The target is an HTH gntR-type domain-containing protein from Actinocatenispora, and the sequence used may cover only one domain of it. The binding site lay mainly along one helical stretch, with further contacts on a later helix and in the N-terminal loop. The starting design was a 74-residue minibinder that met this surface with its strands and loops. All structures and binding changes described here are a computational model's predictions, not experimental observations.

Target sequence: MSLDPDGMTPMYVQLADLIAARISSGEYRRRIPSEETFRQEFGLARQTIRKAIALLRDRDLVVTSRRGTWIKGQE

Starting binder sequence: SPTIFIIMNKNGDVRAVVLQPSVEELAKKLERKLRRRLKKLPPKERKKEAKRLIKEFKKETGIKVVLIVFNKVQ

Computed backbone of the complex, before any changes:
Amino acid sequence: MSLDPDGMTPMYVQLADLIAARISSGEYRRRIPSEETFRQEFGLARQTIRKAIALLRDRDLVVTSRRGTWIKGQE
Amino acid sequence: SPTIFIIMNKNGDVRAVVLQPSVEELAKKLERKLRRRLKKLPPKERKKEAKRLIKEFKKETGIKVVLIVFNKVQ
Repeated sequence: MSLDPDGMTPMYVQLADLIAARISSGEYRRRIPSEETFRQEFGLARQTIRKAIALLRDRDLVVTSRRGTWIKGQE
Repeated sequence: SPTIFIIMNKNGDVRAVVLQPSVEELAKKLERKLRRRLKKLPPKERKKEAKRLIKEFKKETGIKVVLIVFNKVQ
């Protein structure tokens, strides 16, 4: 499902949900891609990407270390 | 094979996500049905009803559905 800039759901929430689906599907292992990788893929503002990743942390799906953002339960 | 991901918070607010476009319209239909049906229930009952409706959808369509539940409001 593509991101919908005209929808009622904020873009950062849509992106967080998309990344959560990718994690659940096994597309990522141990770490998710960097903020810059997501920015290049989606063409979204850096703040939007950061808010999406922050939401993933708040939802307890990932943790951030000096070596990247890690999928909980796969570290 | 295509999968529909249903993302749900502790209040039972729901969104559908797909990684492949082939099931996007069915995912939108499931999302609308879940929102409509779950709104009628207290938040604490919404997860159980979502699971029931998802089971029916899987039986009717044969499409894999994964429910992702998180403990935050957002």

At the start, the binder's Phe5, Val17 and Leu19 clustered around the target's Ala21, while its Ile7 and Arg15 met the target's Asp17. Near the binder's C-terminus, Phe70, Lys72 and Gln74 reached the target's Arg59, Asp58 and Leu55, respectively.

The first mutant, Phe5Ile + Leu19Trp, scored far below the starting design. Binder Phe5, on the first strand, had rested on the target's Ala21, Ser24 and Ser25, and Leu19, in a loop, on its Ala21 and Arg22. The mutant could not be placed reliably on the target. Isoleucine offers less surface than a phenyl ring, and tryptophan needs much more room than leucine, so either could have spoiled the fit.

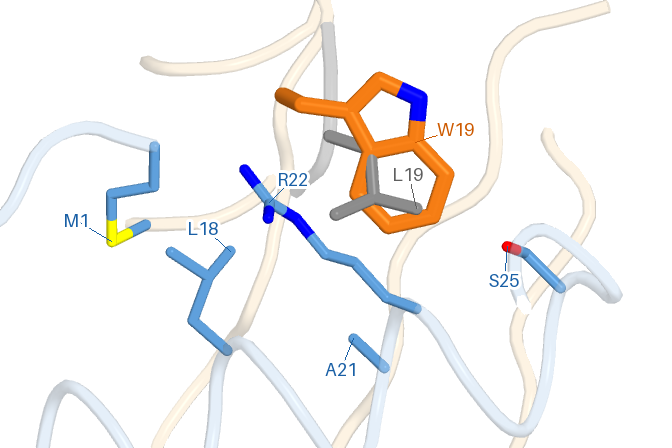
Leu19Trp laid onto the earlier design's pose near target Leu18, Ala21 and Arg22, with the old side chain in gray, the new one in orange and target residues in blue. These views use one predicted model apiece and draw its polar contacts as dashes; only those that persist from model to model count as bonds in the text.

With Ile7Val + Lys28Val, predicted affinity rose. Valine kept the first strand's contact with target Asp17 despite being one carbon smaller. Binder position 28, in the first helix, made no consistent target contact as either lysine or valine. Elsewhere, the binder's Gln74 picked up a contact with target Val13. These small differences did not clearly explain the gain or show which mutation supplied it. Both were carried forward in what became the best design so far.

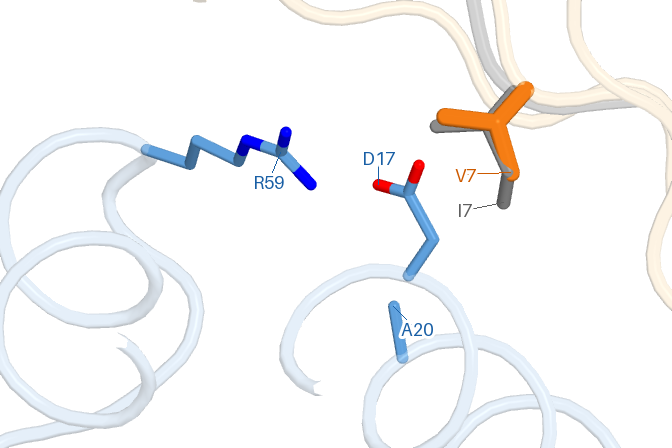
Ile7Val with target Asp17, Ala20 and Arg59.

Val7Asn scored far below the best design so far. Valine had lain against target Asp17, whereas the asparagine mutant had no dependable binding pose. Although an amide can hydrogen-bond to aspartate, asparagine is more costly to bury and less suited to a strand. Binder position 7 therefore seemed to favor a nonpolar, branched side chain, even beside a charged partner.

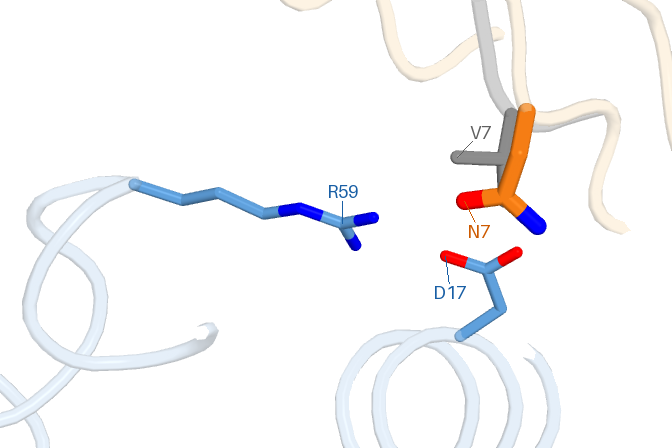
Val7Asn laid onto the earlier design's pose, with target Asp17 and Arg59.

Predicted affinity fell sharply for Arg15Lys + Phe70His. On the binder's second strand, Arg15 had touched target Thr9 and formed a salt bridge with target Asp17. On the third, Phe70 had packed against target Arg59. The mutations kept a positive charge and a ring, respectively, yet no convincing complex was modelled. This mutant alone could not separate their effects.

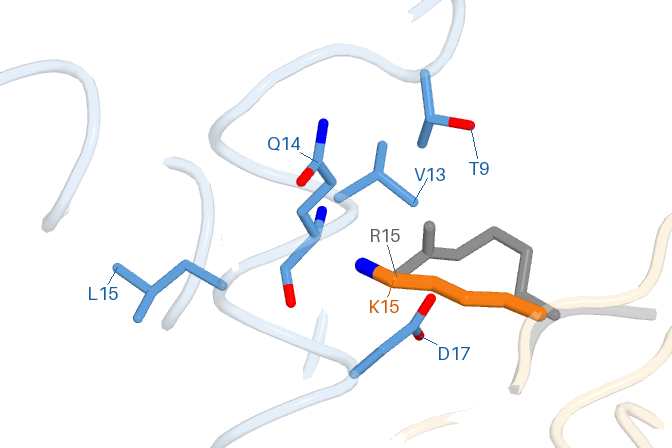
Arg15Lys laid onto the earlier design's pose, with target Thr9, Gln14 and Asp17.

Phe70Val on its own scored well below the best design so far. The binder lost the ring that had lain against target Arg59, and its placement became uncertain. An aromatic face can support both the aliphatic stem and the flat, charged tip of an arginine. Valine is hydrophobic and suits a strand, but it probably lacked the reach and area to do that job.

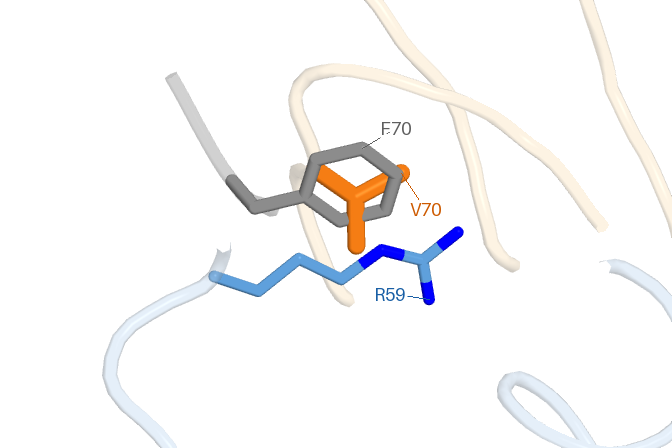
Phe70Val laid onto the earlier design's pose, with target Arg59.

Phe5Tyr + Val17Ala brought a large fall in predicted affinity. Tyrosine still met target Ala21 and Ser24 but lost Ser25. Binder Val17, on the second strand, had packed against the target's Asp17, Leu18 and Ala21, whereas alanine only grazed Asp17 and Ala21. The contact between binder Gln74 and target Val13 also disappeared. Thinner packing around the target's Ala21 was a plausible cause, though both mutations could have contributed.

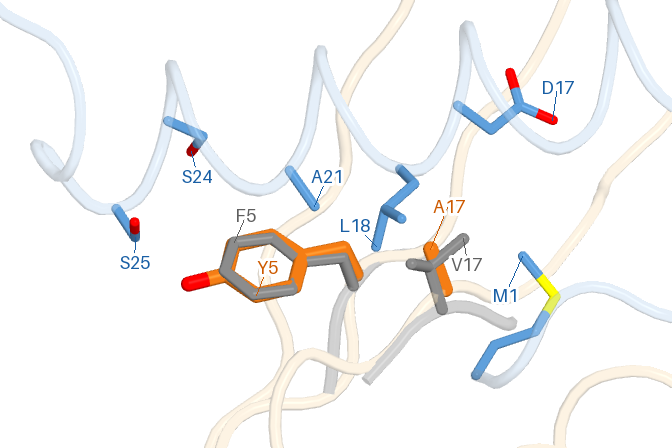
Phe5Tyr + Val17Ala with target Asp17, Leu18, Ala21, Ser24 and Ser25.

The mutant Phe5Thr + Phe70Asp scored far below the best design so far. Of the three target residues that Phe5 had covered, threonine reached only Ala21. Aspartate replaced the ring's packing on target Arg59 with a salt bridge. The binder also shifted, and its Val7, Arg15 and Val17 lost their contacts with the target's Asp17, Thr9 and Leu18, respectively. One new charge pair apparently could not make up for two missing rings and the packing lost elsewhere.

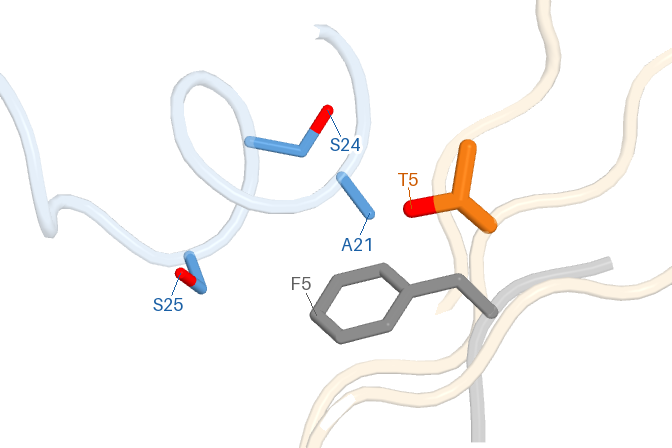
Phe5Thr with target Ala21, Ser24 and Ser25.

For Phe5Leu + Phe70Lys, predicted affinity fell steeply. Both of the binder's rings were again removed, and this time no reliable pose remained. Leucine may have covered the target's Ala21, Ser24 and Ser25 less well, while lysine would have put a positive charge beside target Arg59. Either could account for the result.

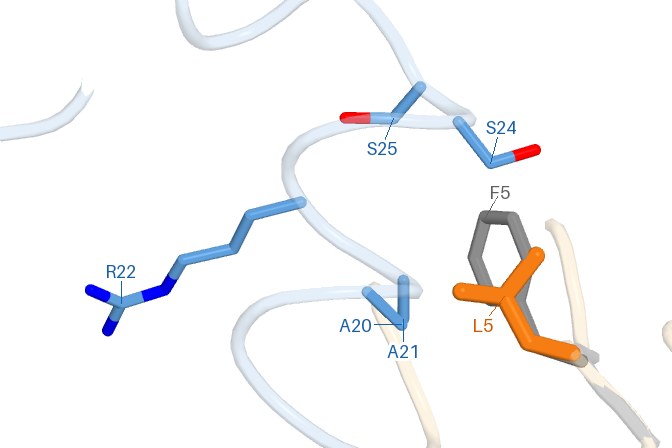
Phe5Leu laid onto the earlier design's pose, with target Ala21, Ser24 and Ser25.

Val17Asn scored far below the best design so far. The binder's valine had fitted against the target's Asp17, Leu18 and Ala21, and with asparagine the model found no settled arrangement. The leucine and alanine side chains offer no hydrogen-bond partners, so burying an amide against them was probably unfavorable.

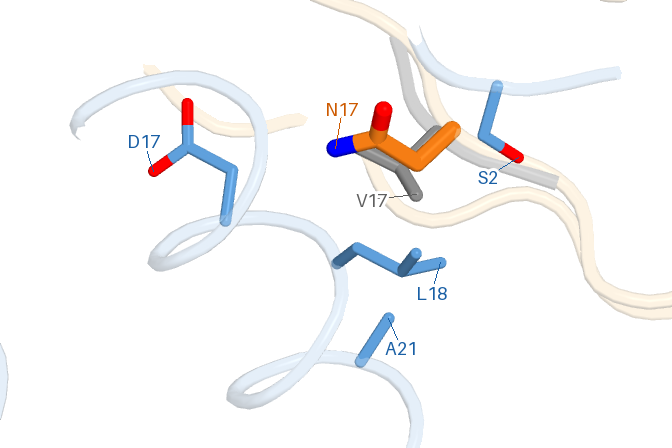
Val17Asn laid onto the earlier design's pose, with target Asp17, Leu18 and Ala21.

Glu24Gln + Gln74Arg produced a large fall in predicted affinity. Binder Glu24, in the first helix, had only brushed target Met1. The terminal Gln74 had hydrogen-bonded to target Tyr12 and packed against the target's Tyr12, Val13 and Leu55. The mutant removed a negative charge and added a positive one, and without a trustworthy pose there were no new contacts to show which mattered.

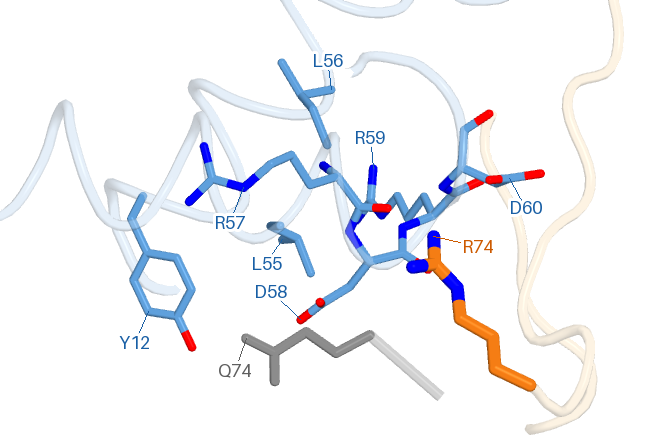
Gln74Arg laid onto the earlier design's pose, with target Tyr12, Leu55, Asp58 and Arg59.

Arg15Lys by itself scored far below the best design so far. In place of a complex with arginine touching target Thr9 and pairing with target Asp17, there was no reliably placed binder. This mutation was thus damaging even without Phe70His. Lysine keeps the charge, but it is shorter and lacks the flat guanidinium group that can donate two hydrogen bonds to a carboxylate, so geometry probably mattered here.

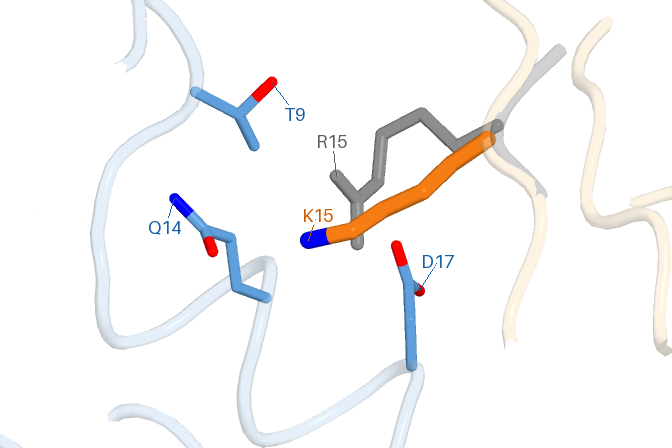
Arg15Lys laid onto the earlier design's pose, with target Thr9, Gln14 and Asp17.

Predicted affinity fell a long way with Glu24Arg + Lys72Thr. Binder Glu24 had made only glancing contact with target Met1, as had the loop residue Lys72 with target Asp58. The mutant had no well-defined pose. Reversing one charge and removing another may have mattered, but such light contacts did not explain so large a loss.

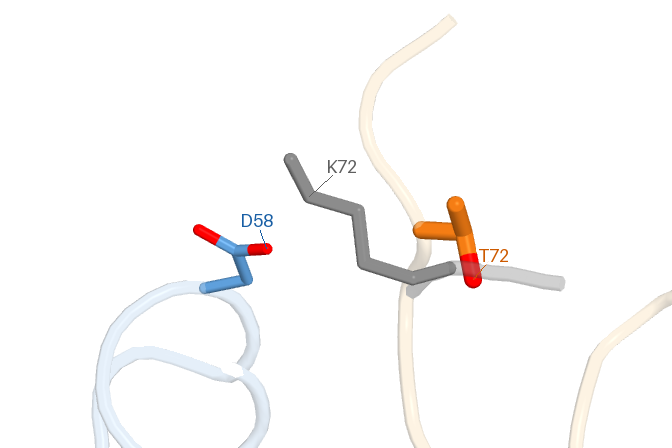
Lys72Thr laid onto the earlier design's pose, with target Asp58.

Val66Ala + Phe70Val scored well below the best design so far. Both mutations shrank side chains on the binder's third strand, where Val66 had skimmed target Ser24 and Phe70 had lain against target Arg59. No dependable complex emerged. Since Phe70Val had already had that effect alone, little could be learned about Val66Ala.

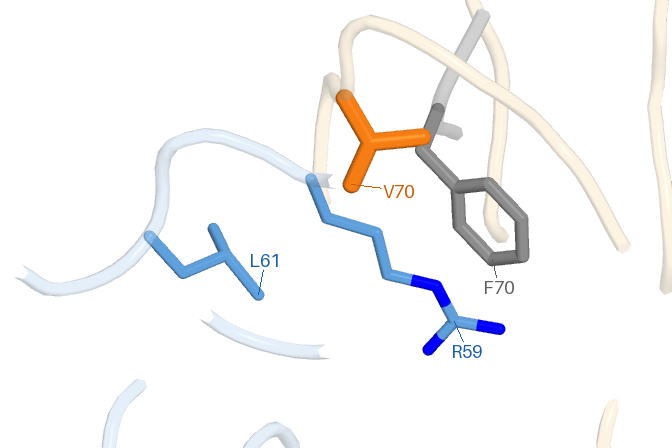
Phe70Val with target Arg59 and Leu61.

With Glu24Ser alone, predicted affinity fell sharply. The glutamate's faint contact with target Met1 did not account for the mutant's lack of a reliable pose. Every replacement at this binder position had removed the negative charge, so an electrostatic role, in the fold or toward the target, was one possible reading.

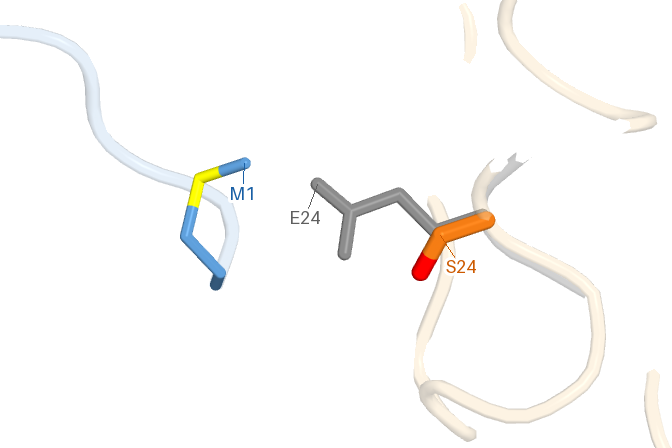
Glu24Ser laid onto the earlier design's pose, with target Met1.

Val66Leu scored far below the best design so far. The binder's valine had hardly reached target Ser24, yet the leucine mutant could not be positioned with confidence. The contacts offered no explanation. Valine favors strands more than leucine or alanine does, so it may have been supporting the binder's own sheet.

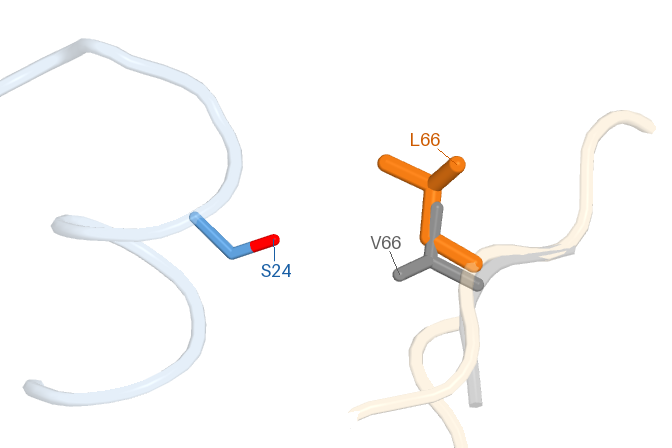
Val66Leu with target Ser24.

Gln74Arg on its own scored above the best design so far and was carried forward. Arginine kept the hydrogen bond to target Tyr12 and gave up glutamine's packing on the target's Tyr12, Val13 and Leu55. It also made a backbone hydrogen bond with target Arg59, a contact seen in the starting design too. A long hydrogen-bond donor may have suited the binder's terminus better than the shorter amide. The earlier loss with Glu24Gln + Gln74Arg therefore pointed to Glu24Gln or to the combination.

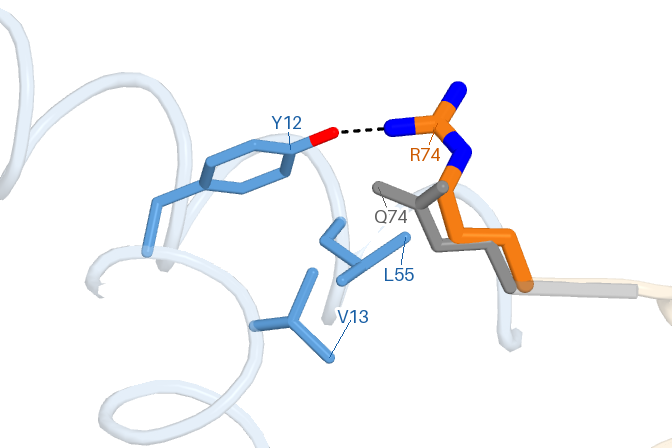
Gln74Arg with target Tyr12, Val13 and Leu55.

Val17Ile + Leu19Met led to a large fall in predicted affinity from the best design so far. Isoleucine still met the target's Asp17, Leu18 and Ala21, and methionine still met its Ala21 and Arg22, so lost contacts were not the explanation. An extra carbon at binder position 17 or a more flexible chain at 19 might have fitted less well, but neither was tested alone.

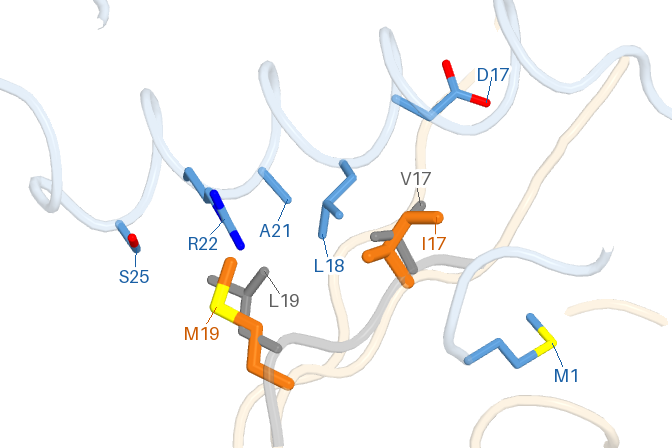
Val17Ile + Leu19Met with target Asp17, Leu18, Ala21 and Arg22.

The best design overall was Ile7Val + Lys28Val + Gln74Arg, which scored above the start and had a confidently predicted interface. Alongside the main contacts already described, its Val18 rested on target Met1, its Ile68 met target Ser24, and its Lys72 hydrogen-bonded to the backbone of target Asp58.

Final binder sequence: SPTIFIVMNKNGDVRAVVLQPSVEELAVKLERKLRRRLKKLPPKERKKEAKRLIKEFKKETGIKVVLIVFNKVR

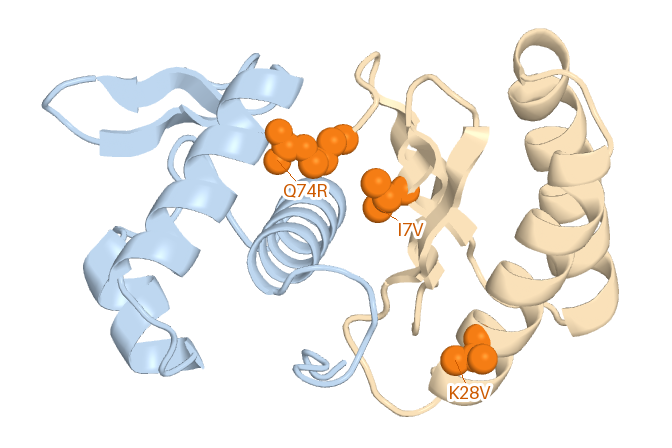
The whole final complex, with the target in pale blue, the binder in pale orange and the side chains that differ from the start as orange spheres.

For this target, the predictions favored closely fitted nonpolar side chains around its Ala21, supplied by binder Phe5, Val17 and Leu19, although positions 5 and 19 were only changed alongside others. The target's Asp17 was best met by arginine at binder position 15 and a branched nonpolar residue at 7. Its Arg59 was best covered by phenylalanine at binder position 70, and arginine at 74 was preferred for hydrogen bonding to the target's Tyr12 and Arg59. The predictions argued against asparagine at binder positions 7 and 17, lysine at 15, and giving up either phenylalanine. They also favored keeping the binder's Glu24 and Val66, where light contact with the target did not mean freedom to mutate.